The target is a 4-oxalocrotonate tautomerase domain-containing protein from bacteria.

Target sequence: MPFVTLYLPKGCNNKALEKSMREITAAGADTLENTLTRMVRVTVFESEPERVYEGGRHVKELYPVVLFRIGPGRSPEAKDSFMDQIAQILHENLKCPKENVRGYVLDNEEGHHFCIGGKPKDFTKEVKK

Starting antibody Fv, with VH and VL each numbered sequentially: VH: QVQLQESGPGLVKPSETLSLTCTVSGFSIKGKLFHWVRQAPGKGLEWLGVIWSSGSSEYNTPFTSRLTISVDTSKNQFSLKLSSVTAADTAVYYCARAESDILDHWGQGTLVTVSS VL: EIVLTQSPDFQSVTPKEKVTITCRASQSVLNFLHWYQQKPDQSPKLLIKHASELVSGIPSRFSGSGSGTDFTLTINSLEAEDAATYYCQQNWDFPFTFGQGTKLEIK

Computed backbone of the complex, before any changes:
């Protein structure tokens, strides 16, 4: 399941955030193989604006951080396309330069260690053989 | 305005390969999802498969050994090949575009008859 | 694979009456259940998405309800143009599946 976590400072427009979360969900289903919209989870965490630092200095501009966690079976090209679309969505809706979006892809290529209700879900079989 | 149009031979001999093309006009197919669905005469709708922009596909279980869906972004087309056909493969074949996993745009369909 | 079972298979109905078509899923699909109308010699047309959301341009006499495994399509005041075959479809999991269809005819 694709999990997208956004770290943003407080003060972003609530309607723009909602629109961004809906658009990211659609982008996940459109770019990631074997992915439906219901499988994409998007969560926003907001910080106080004064608690964002880079290079030891307060960041005055909007610098969204995107963490994208995914199990096995998706191509590098699809993951790259999804990350690019996330950056574009945040650029358009939050009015920040696209280059300000920082993204990390966290692959669980082994398909282990994902739990539902505290029970491990084995995704090693998501890789088709 | 997006339009989907299926094309290909209307008659295919048993044991041969059925080959169809869906031509999309009004939009680029790059970064879009497209599905194939068929309907045997007098019967219900049967989902065949979907293709992602990466070229990867997901097929309905009975067709995994016979079905190939592919994409040609330079021609704004995607295609279906079904090998080893029998009379049971006689159907109207539809291509369809998904919007958020929902098949909201359909081609007009093309009848393919499998007969000697 | 998720099997969708519609009821009835066929119904002959009088104009202006209320028509109810049911769809039962072999497992929960939450609200990932959609309804299509197919008139003779035409492509399927999306009527309702996510169990109850009426698609723009579809007459308000059409409505949908249900979640989980049991779903209903309702036509409140049937019109002659509603003679068609109706299909439920789930997109909860691959493969996508359709119900077997319900054919409505006008008496």
């Amino acid at each position: 399941m694709p999990f997208v976590t956004l770290y943003l400072p407080k003060g972003c427009n609530n309607k723009a955030l909602e629109k961004s979360m809906r658009e990211i969900t659609a982008a996940g289903a459109d770019t990631l193989e074997n992915t439906l919209t219901r499988m994409v989870r998007v969560t926003v965490f907001e910080s106080e604006p004064e608690r964002v630092y880079e290079g030891g200095r307060h960041v005055k501009e909007l610098y969204p951080v995107v963490l994208f966690r995914i199990g096995p079976g998706r191509s590098p090209e699809a993951k790259d396309s999804f990350m690019d679309q996330i950056a574009q969505i945040l650029h358009e809706n939050l009015k920040c330069p696209k280059e300000n979006v920082r993204g990390y892809v966290l692959d669980n290529e082994e398909g282990h260690h994902f739990c539902i209700g505290g029970k491990p879900k084995d995704f090693t079989k998501e890789v088709k053989k | 305005q997006v339009q989907l149009q299926e094309s290909g031979p209307g008659l295919v001999k048993p044991s041969e390969t059925l080959s169809l093309t869906c031509t999309v006009s009004g939009f680029s197919i790059k970064g879009k999802l497209f599905h194939w669905v068929r309907q045997a005469p007098g019967k219900g709708l049967e989902w065949l498969g979907v293709i992602w922009s990466s070229g990867s596909s997901e097929y309905n279980t009975p067709f995994t050994s016979r079905l190939t869906i592919s994409v040609d972004t330079s021609k704004n087309q995607f295609s279906l090949k079904l090998s080893s056909v029998t009379a049971a493969d006689t159907a109207v074949y539809y291509c369809a575009r998904a919007e958020s996993d929902i098949l909201d745009h359909w081609g007009q369909g093309t009848l393919v008859t499998v007969s000697s | 694979e998720i099997v969708l079972t519609q009821s009835p298979d066929f119904q002959s109905v009088t104009p202006k009456e209320k028509v109810t078509i049911t769809c039962r899923a072999s497992q929960s699909v939450l609200n990932f259940l959609h309804w299509y109308q197919q008139k003779p010699d035409q492509s399927p047309k999306l009527l309702i998405k996510h169990a109850s959301e009426l698609v723009s341009g579809i007459p308000s006499r059409f409505s949908g309800s249900g979640s989980g495994t049991d779903f209903t399509l309702t036509i409140n005041s049937l019109e002659a143009e509603d003679a068609a075959t109706y299909y439920c479809q789930q997109n909860w999991d691959f493969p996508f599946t359709f119900g077997q269809g319900t054919k409505l005819e006008i008496k």

All the structures and binding effects that follow are computed predictions, and none has been measured.

## VL Trp92Phe

VL Trp92, in CDR-L3, rests against target Arg38 and hydrogen-bonds to it through its backbone. What would you expect from Trp92Phe? Essentially no change in predicted binding, so the starting design stays. Phenylalanine keeps both interactions, suggesting that the smaller ring is enough.

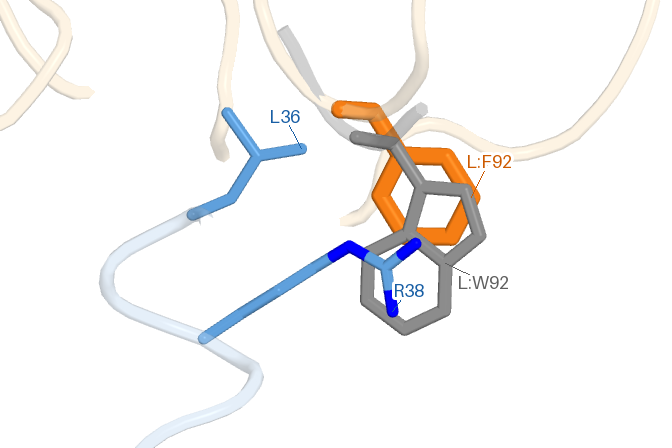
VL Trp92Phe beside target Leu36 and Arg38, with the old side chain gray, the new one orange and target residues blue. Each close-up shows one of several predicted models, with close polar atoms joined by dashes; the text goes by what most predictions agree on, which may be fewer bonds.

## VH Asp101Pro

VH Asp101, in CDR-H3, lies against target Leu36 and Thr37, hydrogen-bonding to the threonine's backbone and side chain. True or false: the Asp101Pro mutant is predicted to bind about as well as the starting design? False; it fares far worse and is dropped. No reliable pose emerges, plausibly because proline cannot make those bonds and also constrains the loop.

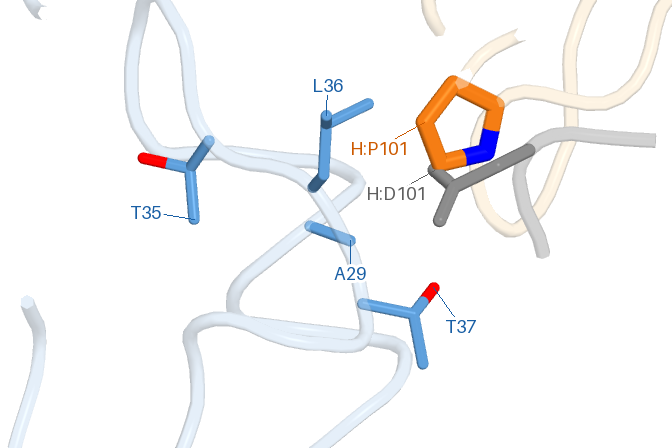
VH Asp101Pro with target Thr35, Leu36 and Thr37.

## VH Glu99His

VH Glu99, also in CDR-H3, makes no lasting contact with the target. Does Glu99His lose or gain affinity? It gains predicted affinity and becomes the best design so far. Histidine hydrogen-bonds to target Asp30, and the substitution removes a negative charge that probably repels that aspartate.

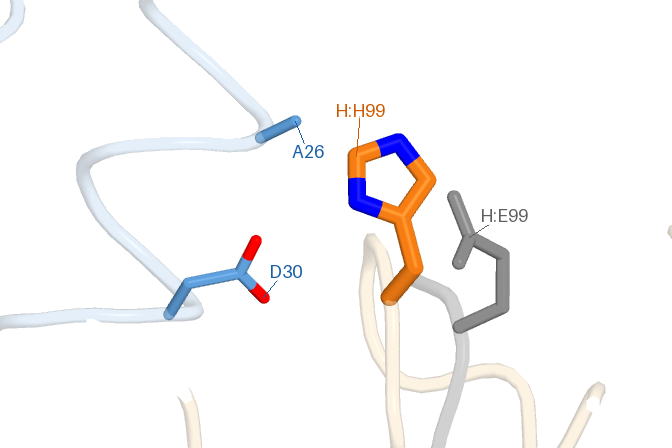
VH Glu99His near target Ala26 and Asp30.

## VH His99Asn

VH His99 now hydrogen-bonds to target Asp30. What does His99Asn do to binding? The prediction hardly moves, and histidine stays. Asparagine only grazes the aspartate, so the earlier gain probably owes more to removing glutamate's charge than to adding a hydrogen bond.

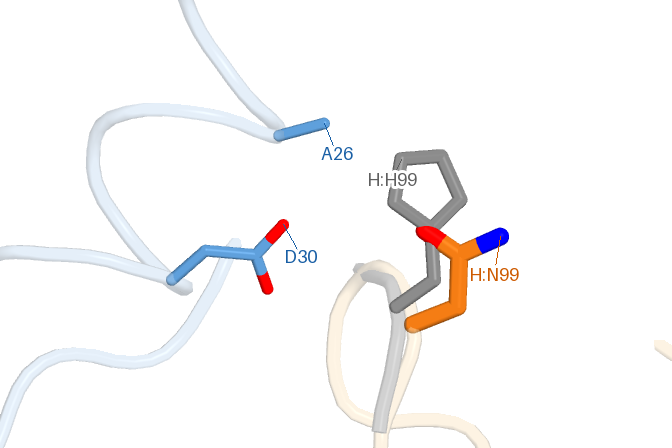
VH His99Asn near target Ala26 and Asp30.

## VH Ser54Asp

VH Ser54, in CDR-H2, touches target Glu33 and hydrogen-bonds to it. Does Ser54Asp hurt or help? It hurts predicted binding badly and is discarded. The mutant has no dependable pose to inspect, but repulsion between the new carboxylate and the target's glutamate is a likely cause.

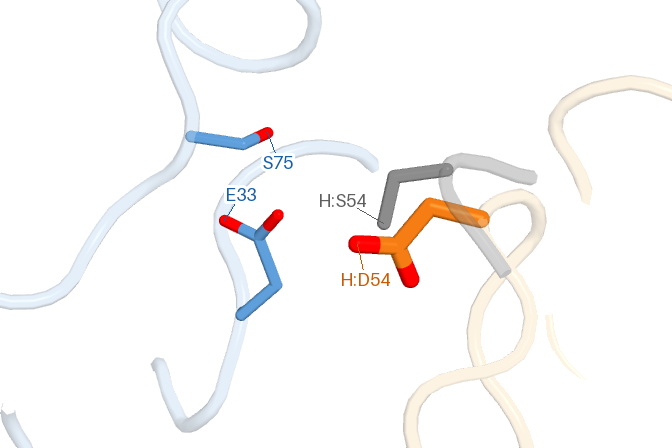
VH Ser54Asp with target Glu33 and Ser75.

## VH Trp52Asn with VL Phe32Asp

VH Trp52, in CDR-H2, covers target Thr31 through Asn34 and hydrogen-bonds to the backbone of target Leu32. VL Phe32, in CDR-L1, leans on target Arg38. What's the verdict on VH Trp52Asn plus VL Phe32Asp? No real change in modelled binding, and neither is kept.

The pose shifts: VH Asn52 sits against target Glu33 and hydrogen-bonds to it and to target Ser75, while VL Asp32 scarcely reaches the arginine. The new polar bonds may offset the lost aromatic packing, though the two substitutions' effects cannot be separated.

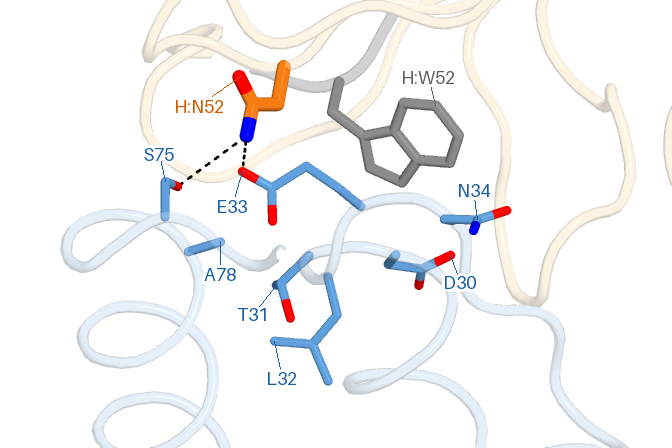
VH Trp52Asn with target Asp30 through Asn34, Ser75 and Ala78.

## VH Ala98Gly

VH Ala98, in CDR-H3, only brushes target Asp30. What would you anticipate from Ala98Gly? Essentially the same predicted binding, so alanine stays. Glycine's contact is just as faint, suggesting that the methyl group adds little to the interface.

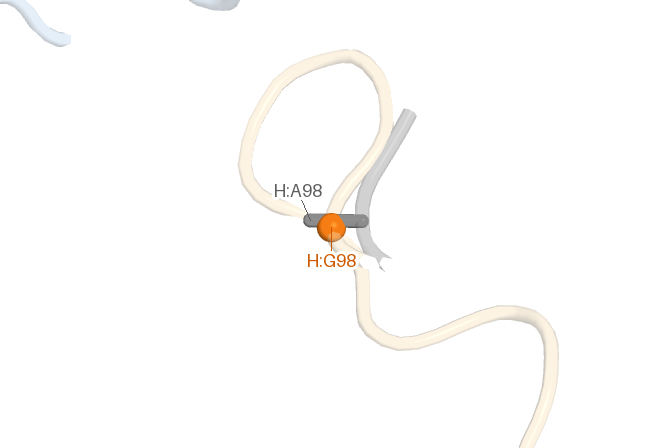
VH Ala98Gly, with no target residue close enough to be drawn.

## VH Ser100Thr

VH Ser100, in CDR-H3, hydrogen-bonds to target Asp30 through its backbone. True or false: the Ser100Thr mutant and the best design so far are predicted to bind about equally? True, and serine remains. Threonine keeps that bond, adds another from its backbone to target Thr37 and meets target Ala26. These extra contacts don't explain the flat result.

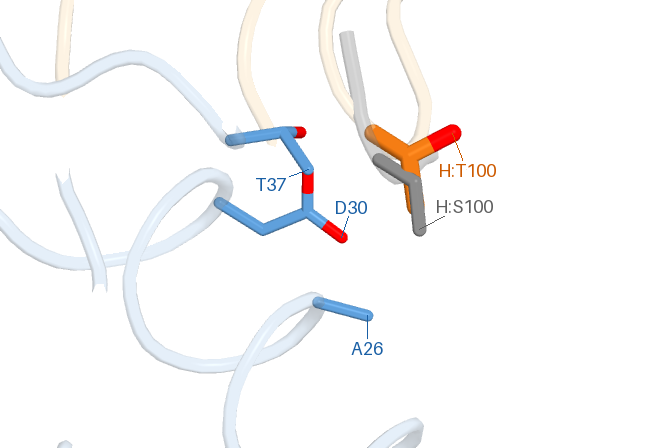
VH Ser100Thr among target Ala26, Asp30 and Thr37.

## VH Trp52Val

VH Trp52 spans target Thr31 through Asn34 and bonds to the backbone there. Does Trp52Val lose or gain affinity? It loses a great deal of predicted affinity, so tryptophan stays. The mutant cannot be placed on the target with confidence. Valine probably fails because it offers neither tryptophan's broad surface nor the side-chain hydrogen bonding that both tryptophan and asparagine provide.

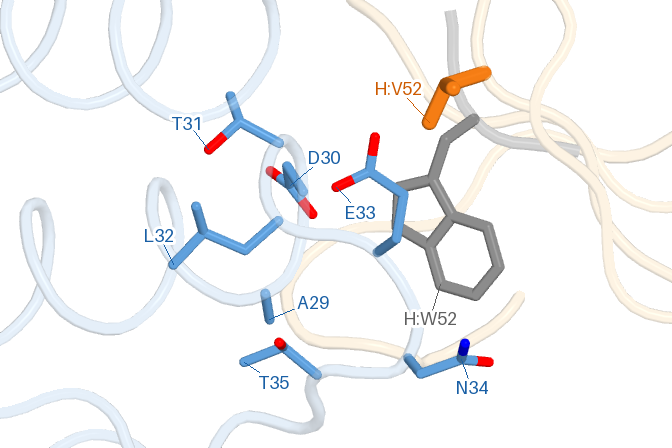
VH Trp52Val laid onto the earlier design's pose, beside target Ala29 through Thr35.

## VH Ser100Asp with VH Asp101Asn

The backbone of VH Ser100 bonds to target Asp30, while VH Asp101 touches target Leu36 and bonds to target Thr37. What follows from combining Ser100Asp and Asp101Asn? Computed binding is about the same, and the pair is set aside.

VH Asp100 keeps the backbone bond, contacts target Ala26 and takes over hydrogen bonding to target Thr37, which VL Phe32 now touches too. VH Asn101 bonds to the backbone of target Thr35 instead. The loop seems to redistribute its contacts without net benefit.

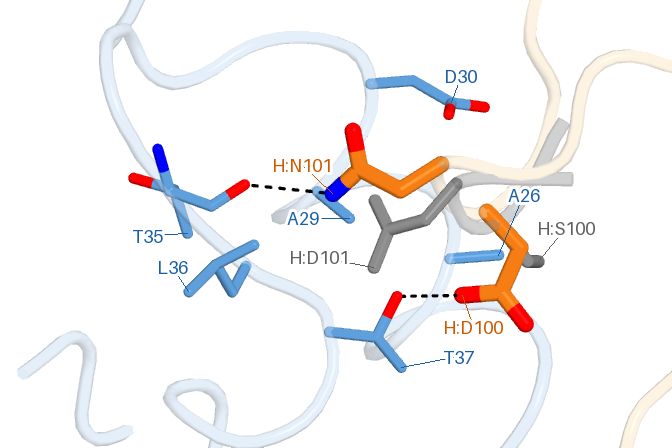
VH Ser100Asp and Asp101Asn with target Ala26, Asp30 and Thr35 through Thr37.

## VH Leu33Pro

VH Leu33, in CDR-H1, sits against target Asp30. Does Leu33Pro hurt or help? It helps predicted binding and joins the best design so far. Proline keeps the contact, and neighbouring VH Lys32 now presses against the same aspartate and forms a salt bridge. Proline's restricted backbone may hold the loop in a shape that brings the lysine within reach.

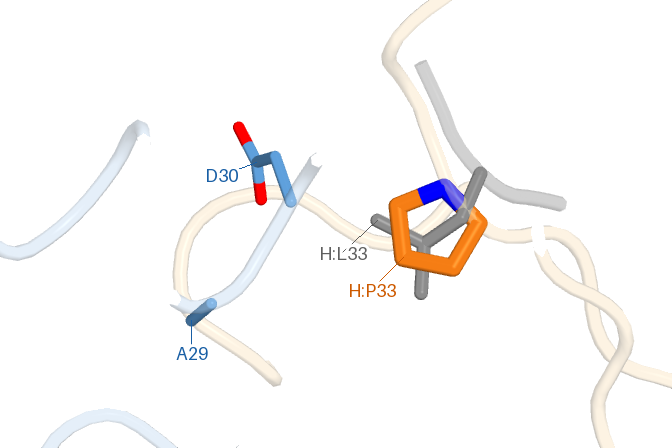
VH Leu33Pro beside target Ala29 and Asp30.

## VH Gly31Ser

VH Gly31, in CDR-H1, skims target Asp30, Thr31 and Gln85. What's the verdict on Gly31Ser? No real change in predicted binding, so glycine stays. Serine touches the same residues just as lightly, as might be expected at the rim of an interface.

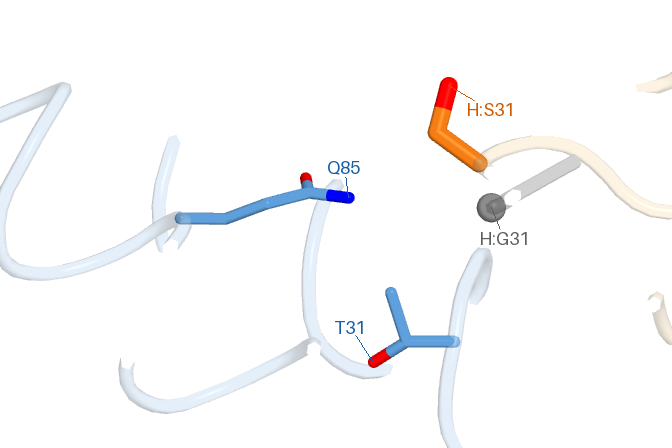
VH Gly31Ser near target Thr31 and Gln85.

## VH Ser54Ala

VH Ser54 hydrogen-bonds to target Glu33. If you tried Ser54Ala, what would you expect? Essentially no change in modelled binding, and serine is retained. Alanine makes only glancing contact with target Glu33, Ser75 and Ala78. The hydrogen bond therefore looks dispensable, which points to aspartate's charge or size as the earlier problem.

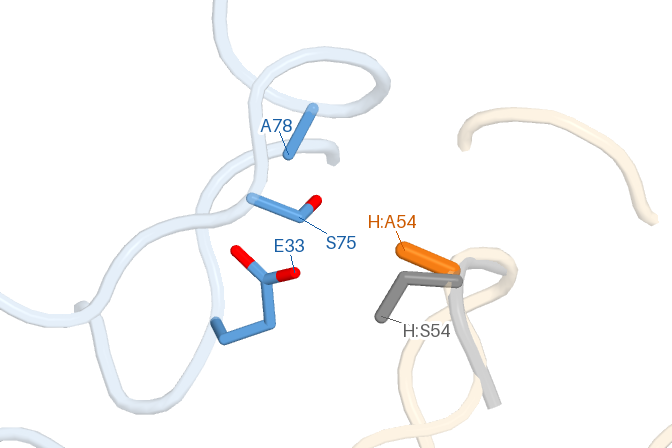
VH Ser54Ala with target Glu33, Ser75 and Ala78.

## VH Ser100Ala

VH Ser100 engages target Asp30 through its backbone alone. True or false: Ser100Ala leaves predicted binding about the same? False; the mutant is predicted to bind better and becomes the best design so far.

Alanine keeps the backbone bond and nestles against target Ala26. Threonine and aspartate reach that residue too, so contact alone is not the explanation. A small nonpolar side chain may suit the target's methyl group because it has no polar atoms to pull away from water.

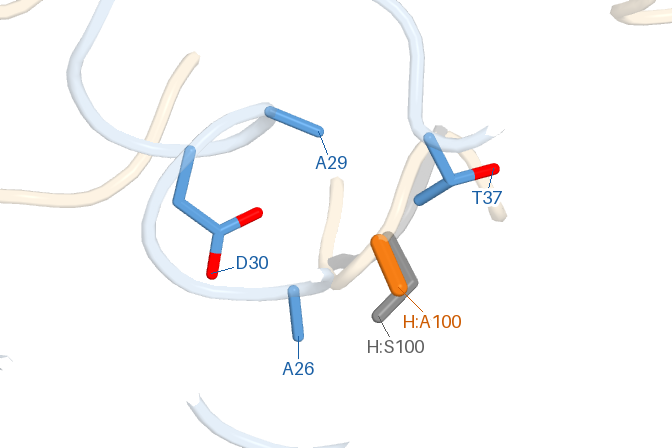
VH Ser100Ala among target Ala26, Ala29, Asp30 and Thr37.

## VL Phe94Met

VL Phe94, in CDR-L3, lies against target Asn34 and Leu36. Does Phe94Met lose or gain affinity? Neither, according to the prediction, and phenylalanine stays. Methionine only brushes those residues, while VH Glu58 gains contact with target Asn34, perhaps making up the difference.

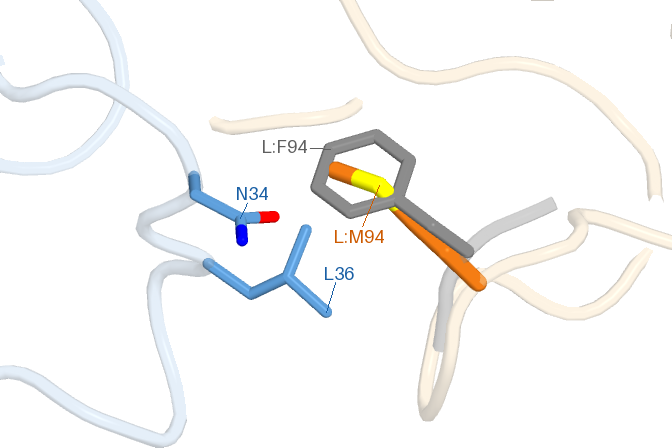
VL Phe94Met beside target Asn34 and Leu36.

## VH Asp101Pro with VL Asp93Glu

VH Asp101 contacts target Leu36 and bonds to target Thr37, while VL Asp93, in CDR-L3, forms a salt bridge with target Arg38. What do VH Asp101Pro and VL Asp93Glu do together? Predicted binding weakens, and both are dropped.

Proline still touches the leucine but loses the bonds to the threonine, and glutamate hardly reaches the leucine or arginine. The VH Gly31 backbone gains a bond to target Gln85, while VH Trp52 loses one to the backbone of target Ala29. The decline fits proline's earlier showing, though the missing salt bridge may contribute.

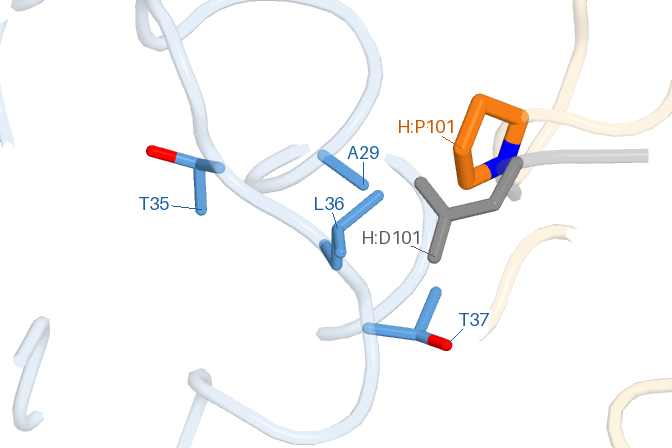
VH Asp101Pro with target Ala29 and Thr35 through Thr37.

## VH Glu58His with VH Asp101Asn

VH Glu58, in CDR-H2, hydrogen-bonds to target Asn34, and VH Asp101 engages target Leu36 and Thr37. Does pairing Glu58His with Asp101Asn hurt or help? It helps predicted binding, and both are kept.

VH His58 preserves the bond to target Asn34. VH Asn101 rests on target Leu36 and bonds to the backbone on either side, at target Thr35 and Thr37. VH Lys32 loses its packing against target Asp30 but keeps the salt bridge. An amide both donates and accepts hydrogen bonds, which may suit exposed backbone, and shedding negative charge may help near an acidic patch. Neither substitution is tested alone, so the credit belongs to the pair.

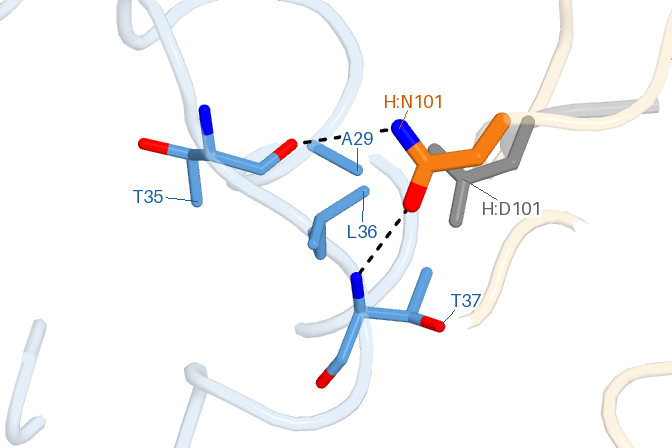
VH Asp101Asn with target Ala29 and Thr35 through Thr37.

## What the predictions favor

The best design overall carries VH Leu33Pro, Glu58His, Glu99His, Ser100Ala and Asp101Asn, and is predicted to bind far better than the start.

Final sequence: VH: QVQLQESGPGLVKPSETLSLTCTVSGFSIKGKPFHWVRQAPGKGLEWLGVIWSSGSSHYNTPFTSRLTISVDTSKNQFSLKLSSVTAADTAVYYCARAHANILDHWGQGTLVTVSS VL: EIVLTQSPDFQSVTPKEKVTITCRASQSVLNFLHWYQQKPDQSPKLLIKHASELVSGIPSRFSGSGSGTDFTLTINSLEAEDAATYYCQQNWDFPFTFGQGTKLEIK

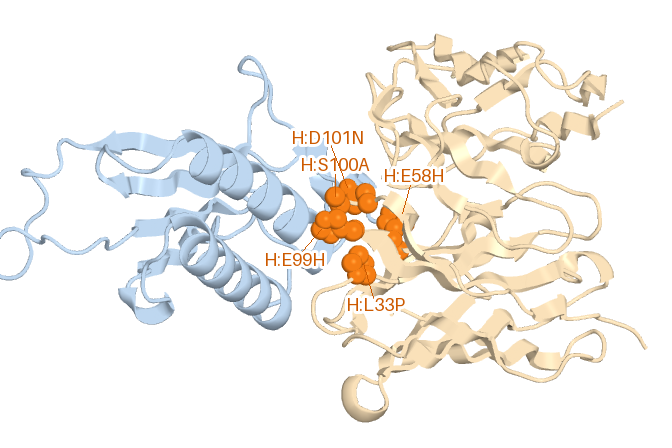
The whole final complex, with the target pale blue, the binder pale orange and side chains that differ from the start as orange spheres.

Around target Asp30, the predictions favor a salt bridge from VH Lys32, proline at VH 33 and a non-acidic polar residue, histidine or asparagine, at VH 99. Alanine does best at VH 100, facing target Ala26. Along target Asn34 to Thr37, they favor hydrogen-bonding side chains, with VH His58 and Asn101 the best pairing tried.

VH Trp52 supplies a broad aromatic surface over target Thr31 through Asn34. VL Phe94 and Phe96 cover target Leu36, while VL Phe32, Trp92 and Asp93 surround target Arg38 with rings and a complementary charge. The modest substitutions tried at VH 31 and 98 and at VL 92 and 94 make little difference, and VH 54 accepts serine or alanine.

The predictions argue against proline at VH 101, valine at VH 52, and acidic side chains at VH 54 or 99, where they face the target's own Glu33 and Asp30.